Designing a minibinder against a bacterial DUF3990 protein

The target was a bacterial protein containing a DUF3990 domain, possibly shown here as one domain of a longer chain.

Target sequence: MSESEDGFVLYHGSYCEVREPDLARCAKRKDFGQGFYLTTSKEQAESFLRTSIVKAIATGKIEEGQNFGYVSTFEFQPVGKLEMHVFKNADVDWLHCIAAHRKKKLFVDVEREMAKYDIIAGKIADDATNATLTAYLAGAFGTAGDQEADDFCIKRLLPNKLKDQYCFKTEAAIECLKFVRGEKIWLK

The site had two main parts. One was a largely nonpolar surface running from target A131 through A138, A140 and F141 to F152, with R156 at its edge. The other was more charged, with target R25, K30, D31, K55 and K61 lying among aromatic residues such as Y37 and F48.

The starting binder had 90 residues: DEFEIDPDNYIGTMSKEEGQKFVDDLKEVLEELKKVSGKNPSPPTLTVYSYSSKKDSGNMTKEELKEKLKEIGAKNVKIIESEDNFDYDR

A model of the two together, with the target as the first chain:
């Protein structure tokens, strides 16, 4: 993914507006590990709202009747001292990173290597990929890491249709985000 | 074998429609695997994480999901509720 000129606009969809991201409140076992996840696609951020609301209701953070969420918009201004890793393609390296963070004790060296970065970027492996990744991690395609298992998984993920995400993993990375606005989105 | 698939990877609290879609998608994955392998693949041992939901929420229950997964050939299905509580998703 290439940087844009004069600010890089990113979106976050949640049950709540996020003005100042707090890494302690971020999920720990996502595709690229713990961090604040943003997408370049507002539509993609909107697609996360229902799941965020359902989880928030289930955990008591909001009332069962809430039928709206928020898209929080940020401007990212990269500074030259951040360590950033970009998975340009949804390939074996990208798959192993996701697997290492989603399943404990799988590809531990990969997880350790990825922990060095302030920002990790790459394709989103989310709702459309859940069944395939679940089967892969359960060993249905063979041992994760074997070429046949990896290749079958990647082919099923339909990587040309996946949108991009950025995981901001450190306070230094978060400091490069400037909140622009929050937008309430009503769900139908 | 492994029970540590992170709930953020997965099902969460699903409506009956979302749960059925997941089951249908998994069935297609397993059927495609069978065609590629040319034989009956071993049924997977499957551990699925989900969040708890209240009764009568309209969501697919753990028992419903487990039964549907067994019907499509998964074995040793275990549904585990997430104990972690985080504010931010993607």
């Amino acid at each position: 993914m290439s940087e844009s000129e004069d600010g890089f606009v990113l979106y976050h969809g949640s049950y709540c507006e996020v003005r100042e991201p707090d890494l302690a409140r971020c999920a720990k076992r996502k595709d690229f590990g713990q961090g604040f996840y943003l997408t370049t696609s507002k539509e993609q951020a909107e697609s996360f709202l229902r799941t965020s609301i359902v989880k928030a209701i289930a955990t008591g953070k909001i009332e069962e009747g809430q039928n709206f969420g928020y898209v929080s918009t940020f401007e990212f201004q990269p500074v030259g001292k951040l360590e950033m890793h970009v998975f340009k393609n949804a390939d074996v390296d990208w798959l192993h990173c996701i697997a290492a963070h989603r399943k404990k004790k799988l590809f531990v060296d990969v997880e350790r290597e990825m922990a060095k970065y302030d920002i990790i970027a790459g394709k989103i492996a989310d709702d459309a990929t859940n069944a395939t990744l679940t089967a892969y991690l359960a060993g249905a395609f063979g041992t994760a890491g074997d070429q046949e298992a990896d290749d079958f998984c990647i082919k099923r993920l339909l990587p040309n249709k996946l949108k991009d995400q950025y995981c901001f993993k450190t306070e230094a990375a978060i400091e490069c985000l400037k909140f622009v606005r929050g937008e309430k989105i009503w769900l139908k | 074998d492994e029970f540590e698939i992170d709930p953020d990877n997965y099902i969460g609290t699903m409506s009956k429609e979302e749960g059925q879609k997941f089951v249908d998608d998994l069935k297609e994955v397993l059927e495609e695997l069978k065609k590629v392998s040319g034989k009956n693949p071993s049924p997977p041992t499957l551990t699925v994480y989900s969040y708890s939901s209240k009764k009568d929420s309209g969501n697919m229950t753990k028992e419903e999901l487990k039964e549907k997964l067994k019907e499509i050939g998964a074995k040793n299905v275990k549904i585990i509720e997430s104990e972690d509580n985080f504010d931010y998703d993607r």

Its first helix lay along the nonpolar surface, while its C-terminal tail reached into the charged region. A script chose the changes, and each candidate was built on the running best and compared with it. All the structures were computed, and every gain or loss in binding was a prediction, not a measurement.

The first candidate, E2->M, ranked about level with the start. Near the binder's N-terminus, the glutamate had only grazed target K103, and methionine did the same. With so little contact, trading charge for a nonpolar chain apparently mattered little, and the start remained the running best.

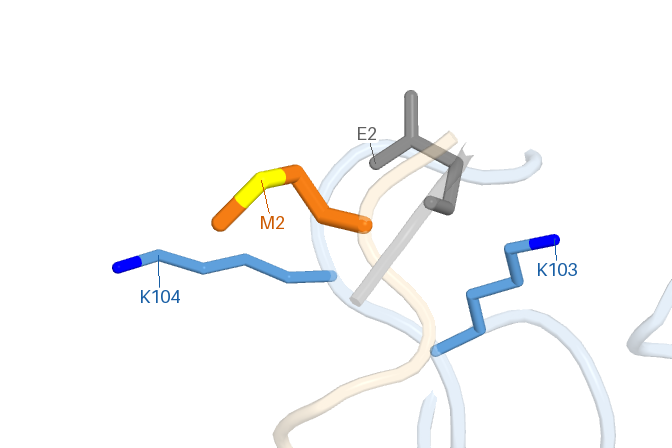
E2->M near target K103 and K104, with the old side chain in gray, the new one in orange and target residues in blue. Throughout, dashed lines are the polar contacts of just the one model drawn; the text goes by what most predictions agree on, which may be fewer bonds.

With L33->Y, in the binder's first helix, the design ranked far better. Leucine had rested against target F141 and F152, and tyrosine kept those partners. A broad aromatic ring plausibly fitted the two phenylalanines more fully than a branched aliphatic chain. The N-terminal loop also shifted, bringing binder D6 against target N130 and near D127. This became the running best.

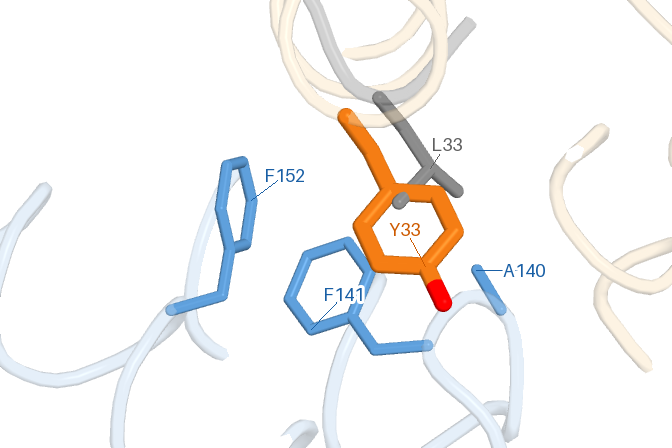
L33->Y beside target A140, F141 and F152.

E2->S/F86->Y left the ranking essentially unchanged. In the running best, binder E2 formed salt bridges with target R29 and K104, whereas serine found no lasting partner. In the tail, tyrosine kept the phenylalanine's contacts with target C26 and A27 but lost R25. Those salt bridges seemed dispensable, at least in this pairing, and neither change was kept.

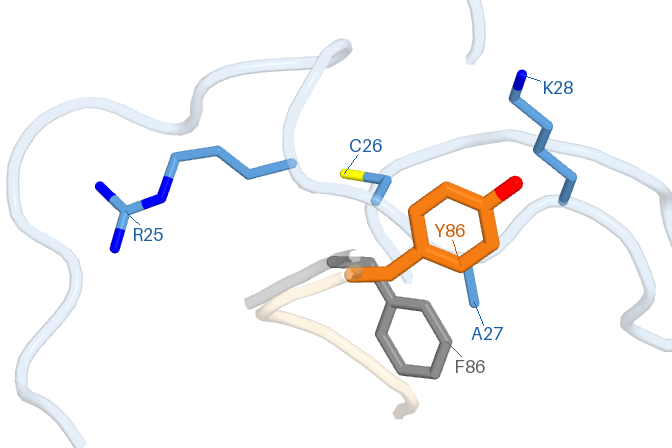
F86->Y alongside target R25, C26, A27 and K28.

Next came Y10->V/D25->R, which ranked neither higher nor lower. Valine still touched target K55, as the loop tyrosine had. In the first helix, the aspartate had only brushed target A131, while arginine reached D127 and formed a salt bridge. However, the bridge between binder E18 and target R50 disappeared, so one charge pair may have offset another. The running best stood.

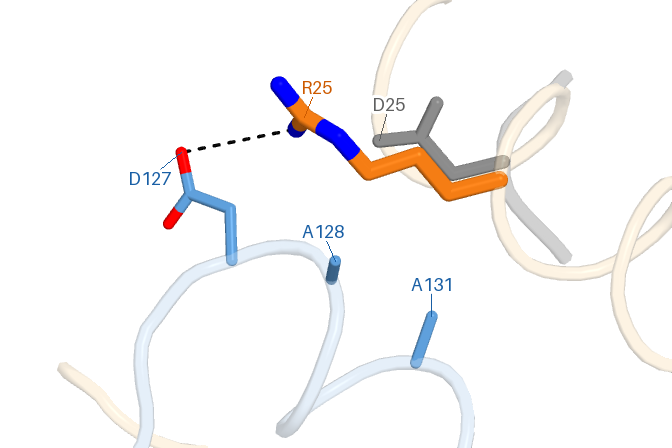
D25->R near target D127, A128 and A131.

S42->V also made no real difference to the rank. Both residues lay against target A140 and hydrogen-bonded to it backbone to backbone. Such a bond needs no particular side chain, which probably explained why this loop position accepted the swap. Serine stayed.

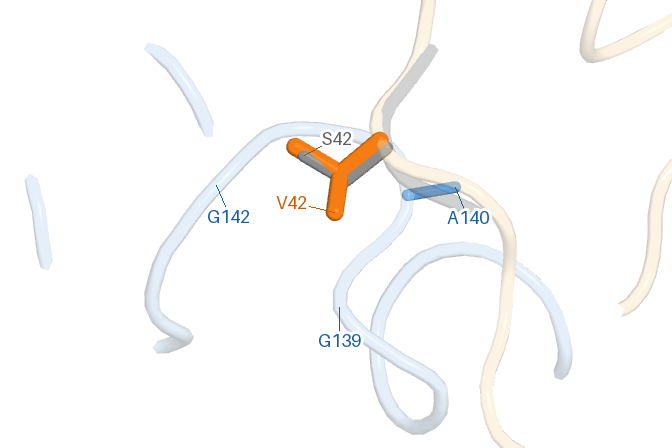
S42->V beside target G139, A140 and G142.

The candidate carrying Y33->F ranked about the same as the running best. Phenylalanine met target F141 and F152 just as tyrosine had. Removing the hydroxyl at no evident cost suggested that the ring itself accounted for the earlier gain over leucine. Tyrosine was retained.

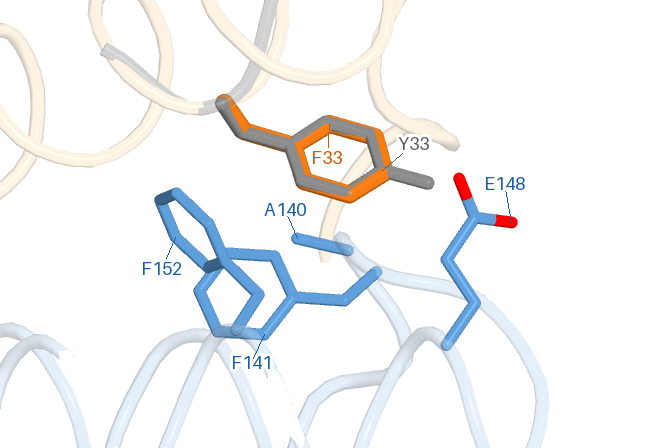
Y33->F with target A140, F141, E148 and F152.

D6->N/P44->M ranked better. The loop aspartate had touched target N130 but sat near the like charge of D127, and neutral asparagine removed that pairing while only skimming N130. In the binder's first strand, proline had scarcely reached target A138 and A140, whereas methionine settled against both. Less repulsion and fuller nonpolar contact were both reasonable explanations, and the pairing could not separate them. Both changes entered the running best.

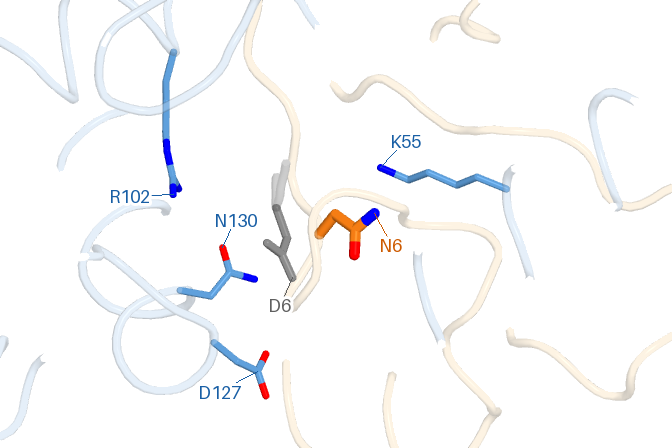
D6->N among target K55, R102, D127 and N130.

For L26->Y/P43->T, the rank was lower. The helix leucine had touched target A131 and A135, and tyrosine added T134. Proline had made slight contact with target A138, which threonine did not sustain. Nearby, binder T45 lost its backbone hydrogen bond to A138, and binder L46 lost contact with the same residue. A bulky ring or a loosened loop might have displaced the strand, and both changes were dropped.

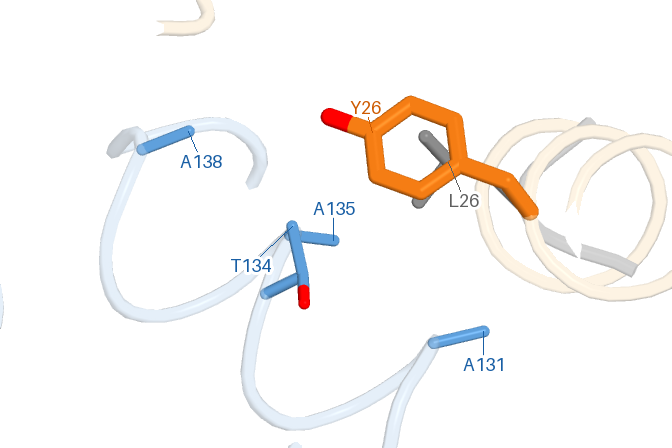
L26->Y facing target A131, T134, A135 and A138.

V29->I/T45->L ranked worse than the running best. Isoleucine kept the helix valine's contacts with target A131, T132, F141 and R156, and leucine preserved the strand's backbone bond to A138. Farther away, binder E2 lost its bonds to target K104, and binder D87 its packing against Y15. The local contacts did not explain the decline, although crowding by either larger side chain was possible. The pair was set aside.

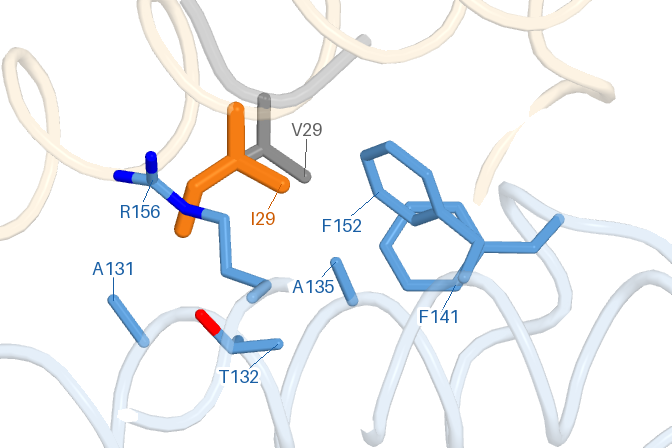
V29->I surrounded by target A131, T132, A135, F141, F152 and R156.

After T13->L, the ranking held about steady. The loop threonine had touched target V54, and leucine extended to K55 as well. Elsewhere, binder N6 gained a hydrogen bond to target N130, while binder D87 lost its salt bridge to K61. The added nonpolar contact brought no net benefit, so threonine remained.

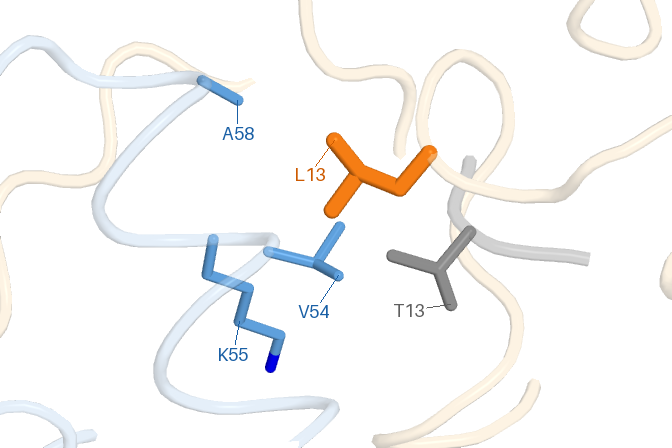
T13->L next to target V54, K55 and A58.

Y33->A/R90->K ranked far worse. Alanine still touched target F141 and F152, but with a methyl group in place of a ring. At the binder's C-terminus, arginine had formed a salt bridge with target D31, hydrogen-bonded to Q165 and lain against Y37 and F48. Lysine kept only F48 of these and sat against the like charge of target K30. Losing the ring fitted the earlier results at position 33, but losing arginine's network could also have been costly. Neither change was carried forward.

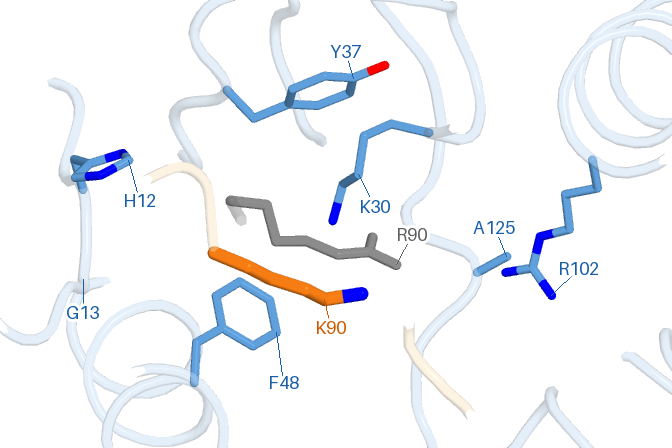
R90->K among target residues including K30, Y37, F48 and R102.

With L26->M/Y88->F, the candidate ranked roughly even with the running best. Methionine kept leucine's contacts with target A131 and A135 and added T134. The tail tyrosine had nestled among target V18, P21, D22, R25, C26 and F36, with hydrogen bonds to R25 and A27, yet phenylalanine held no stable contact at all. Either that pocket contributed less than its appearance suggested, or methionine compensated. The running best was unchanged.

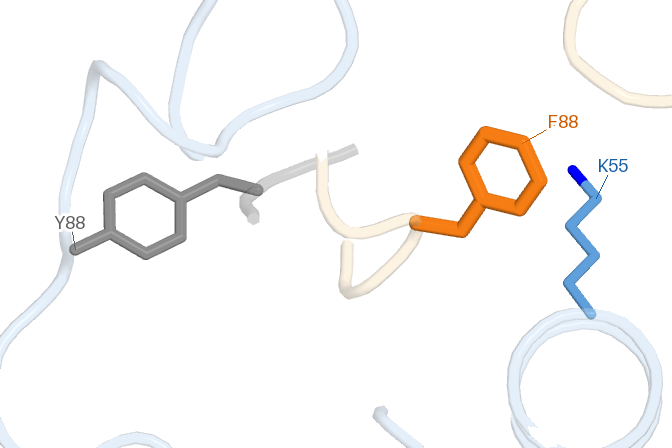
Y88->F near target K55, with the old binder superimposed on the new pose.

E4->W/Y88->I produced no clear move in rank. In the N-terminal loop, glutamate had lightly touched target R29, K30 and R102, while tryptophan lay against R29 and made a backbone hydrogen bond with R102. Isoleucine gave up the tyrosine's pocket and touched only target A27. Compensation was again possible, but a second replacement without penalty suggested that binder Y88 was not essential. These changes were not adopted.

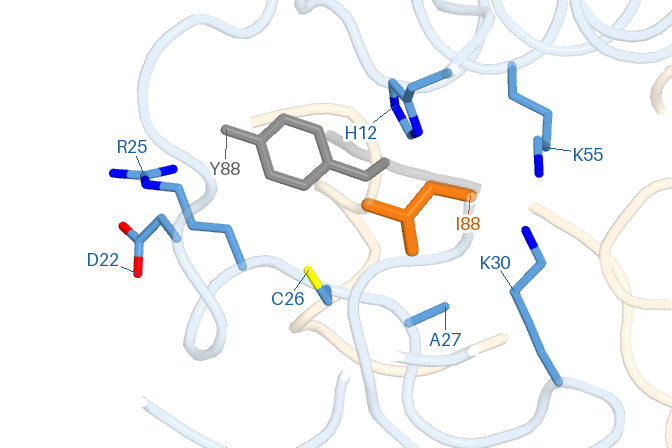
Y88->I with target residues including D22, R25, C26 and A27.

M44->W ranked on a par with the running best. Tryptophan covered target A138 and A140, as methionine had, while neighboring binder residues traded contacts, with L46 moving from target A138 to T134. This strand position evidently had room for a large ring but gained nothing from it, and methionine stayed.

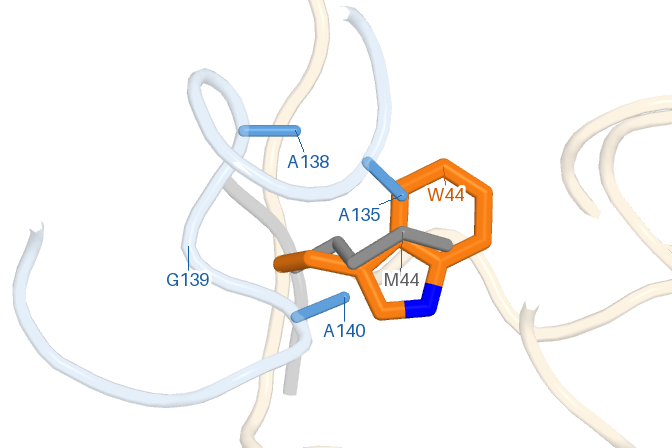
M44->W over target A135, A138, G139 and A140.

The rank hardly moved with S42->A. Alanine preserved both the contact with target A140 and the backbone bond to it. Together with the valine result, this suggested that the serine hydroxyl contributed little. The change was not kept.

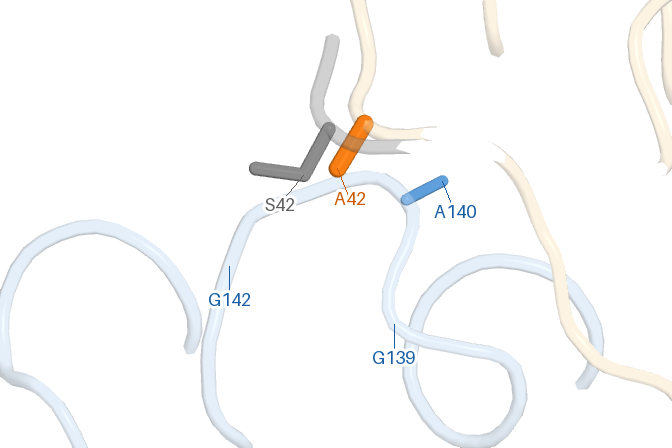
S42->A beside target G139, A140 and G142.

T45->V came out at about the same rank as the running best. Valine, similar in shape to threonine but lacking its hydroxyl, maintained the strand's backbone bond to target A138. The hydroxyl therefore seemed unnecessary, though this did not settle whether leucine here had caused the earlier decline with V29->I/T45->L. Threonine was retained.

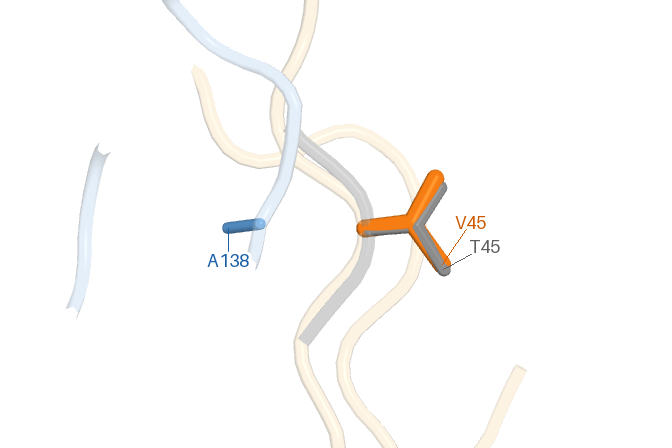
T45->V next to target A138.

The best design overall carried D6->N/L33->Y/P44->M. It ranked far better than the start, and its interface was predicted with confidence.

Final sequence: DEFEINPDNYIGTMSKEEGQKFVDDLKEVLEEYKKVSGKNPSPMTLTVYSYSSKKDSGNMTKEELKEKLKEIGAKNVKIIESEDNFDYDR

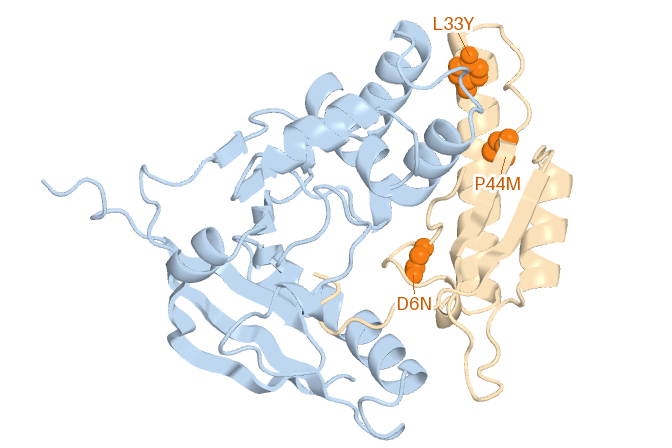
The final complex, with the target in pale blue, the binder in pale orange and the side chains that differ from the start as orange spheres.

What the predictions favored most clearly was an aromatic ring at binder position 33, either tyrosine or phenylalanine, against target F141 and F152. Binder F22, L26, V29 and V36 extended that nonpolar helix face, and E32 paired with target R156. Beside the helix, the favored arrangement held backbone bonds from binder positions 42 and 45 to target A140 and A138, with some freedom in those side chains. A sizeable nonpolar residue at 44, methionine or tryptophan, was favored in combination with neutral asparagine at 6, near target D127.

In the charged region, the best model paired binder D87 with target R25 and K61, binder D89 with target K30 and K55, and binder R90 with target D31. Binder Y88 looked replaceable despite its extensive contacts, and extra contacts from positions 4, 13 and 25 brought no predicted gain. The combinations to avoid were alanine at 33 with lysine at 90 above all, then tyrosine at 26 with threonine at 43, and isoleucine at 29 with leucine at 45, although in none could the predicted loss be assigned to a single change.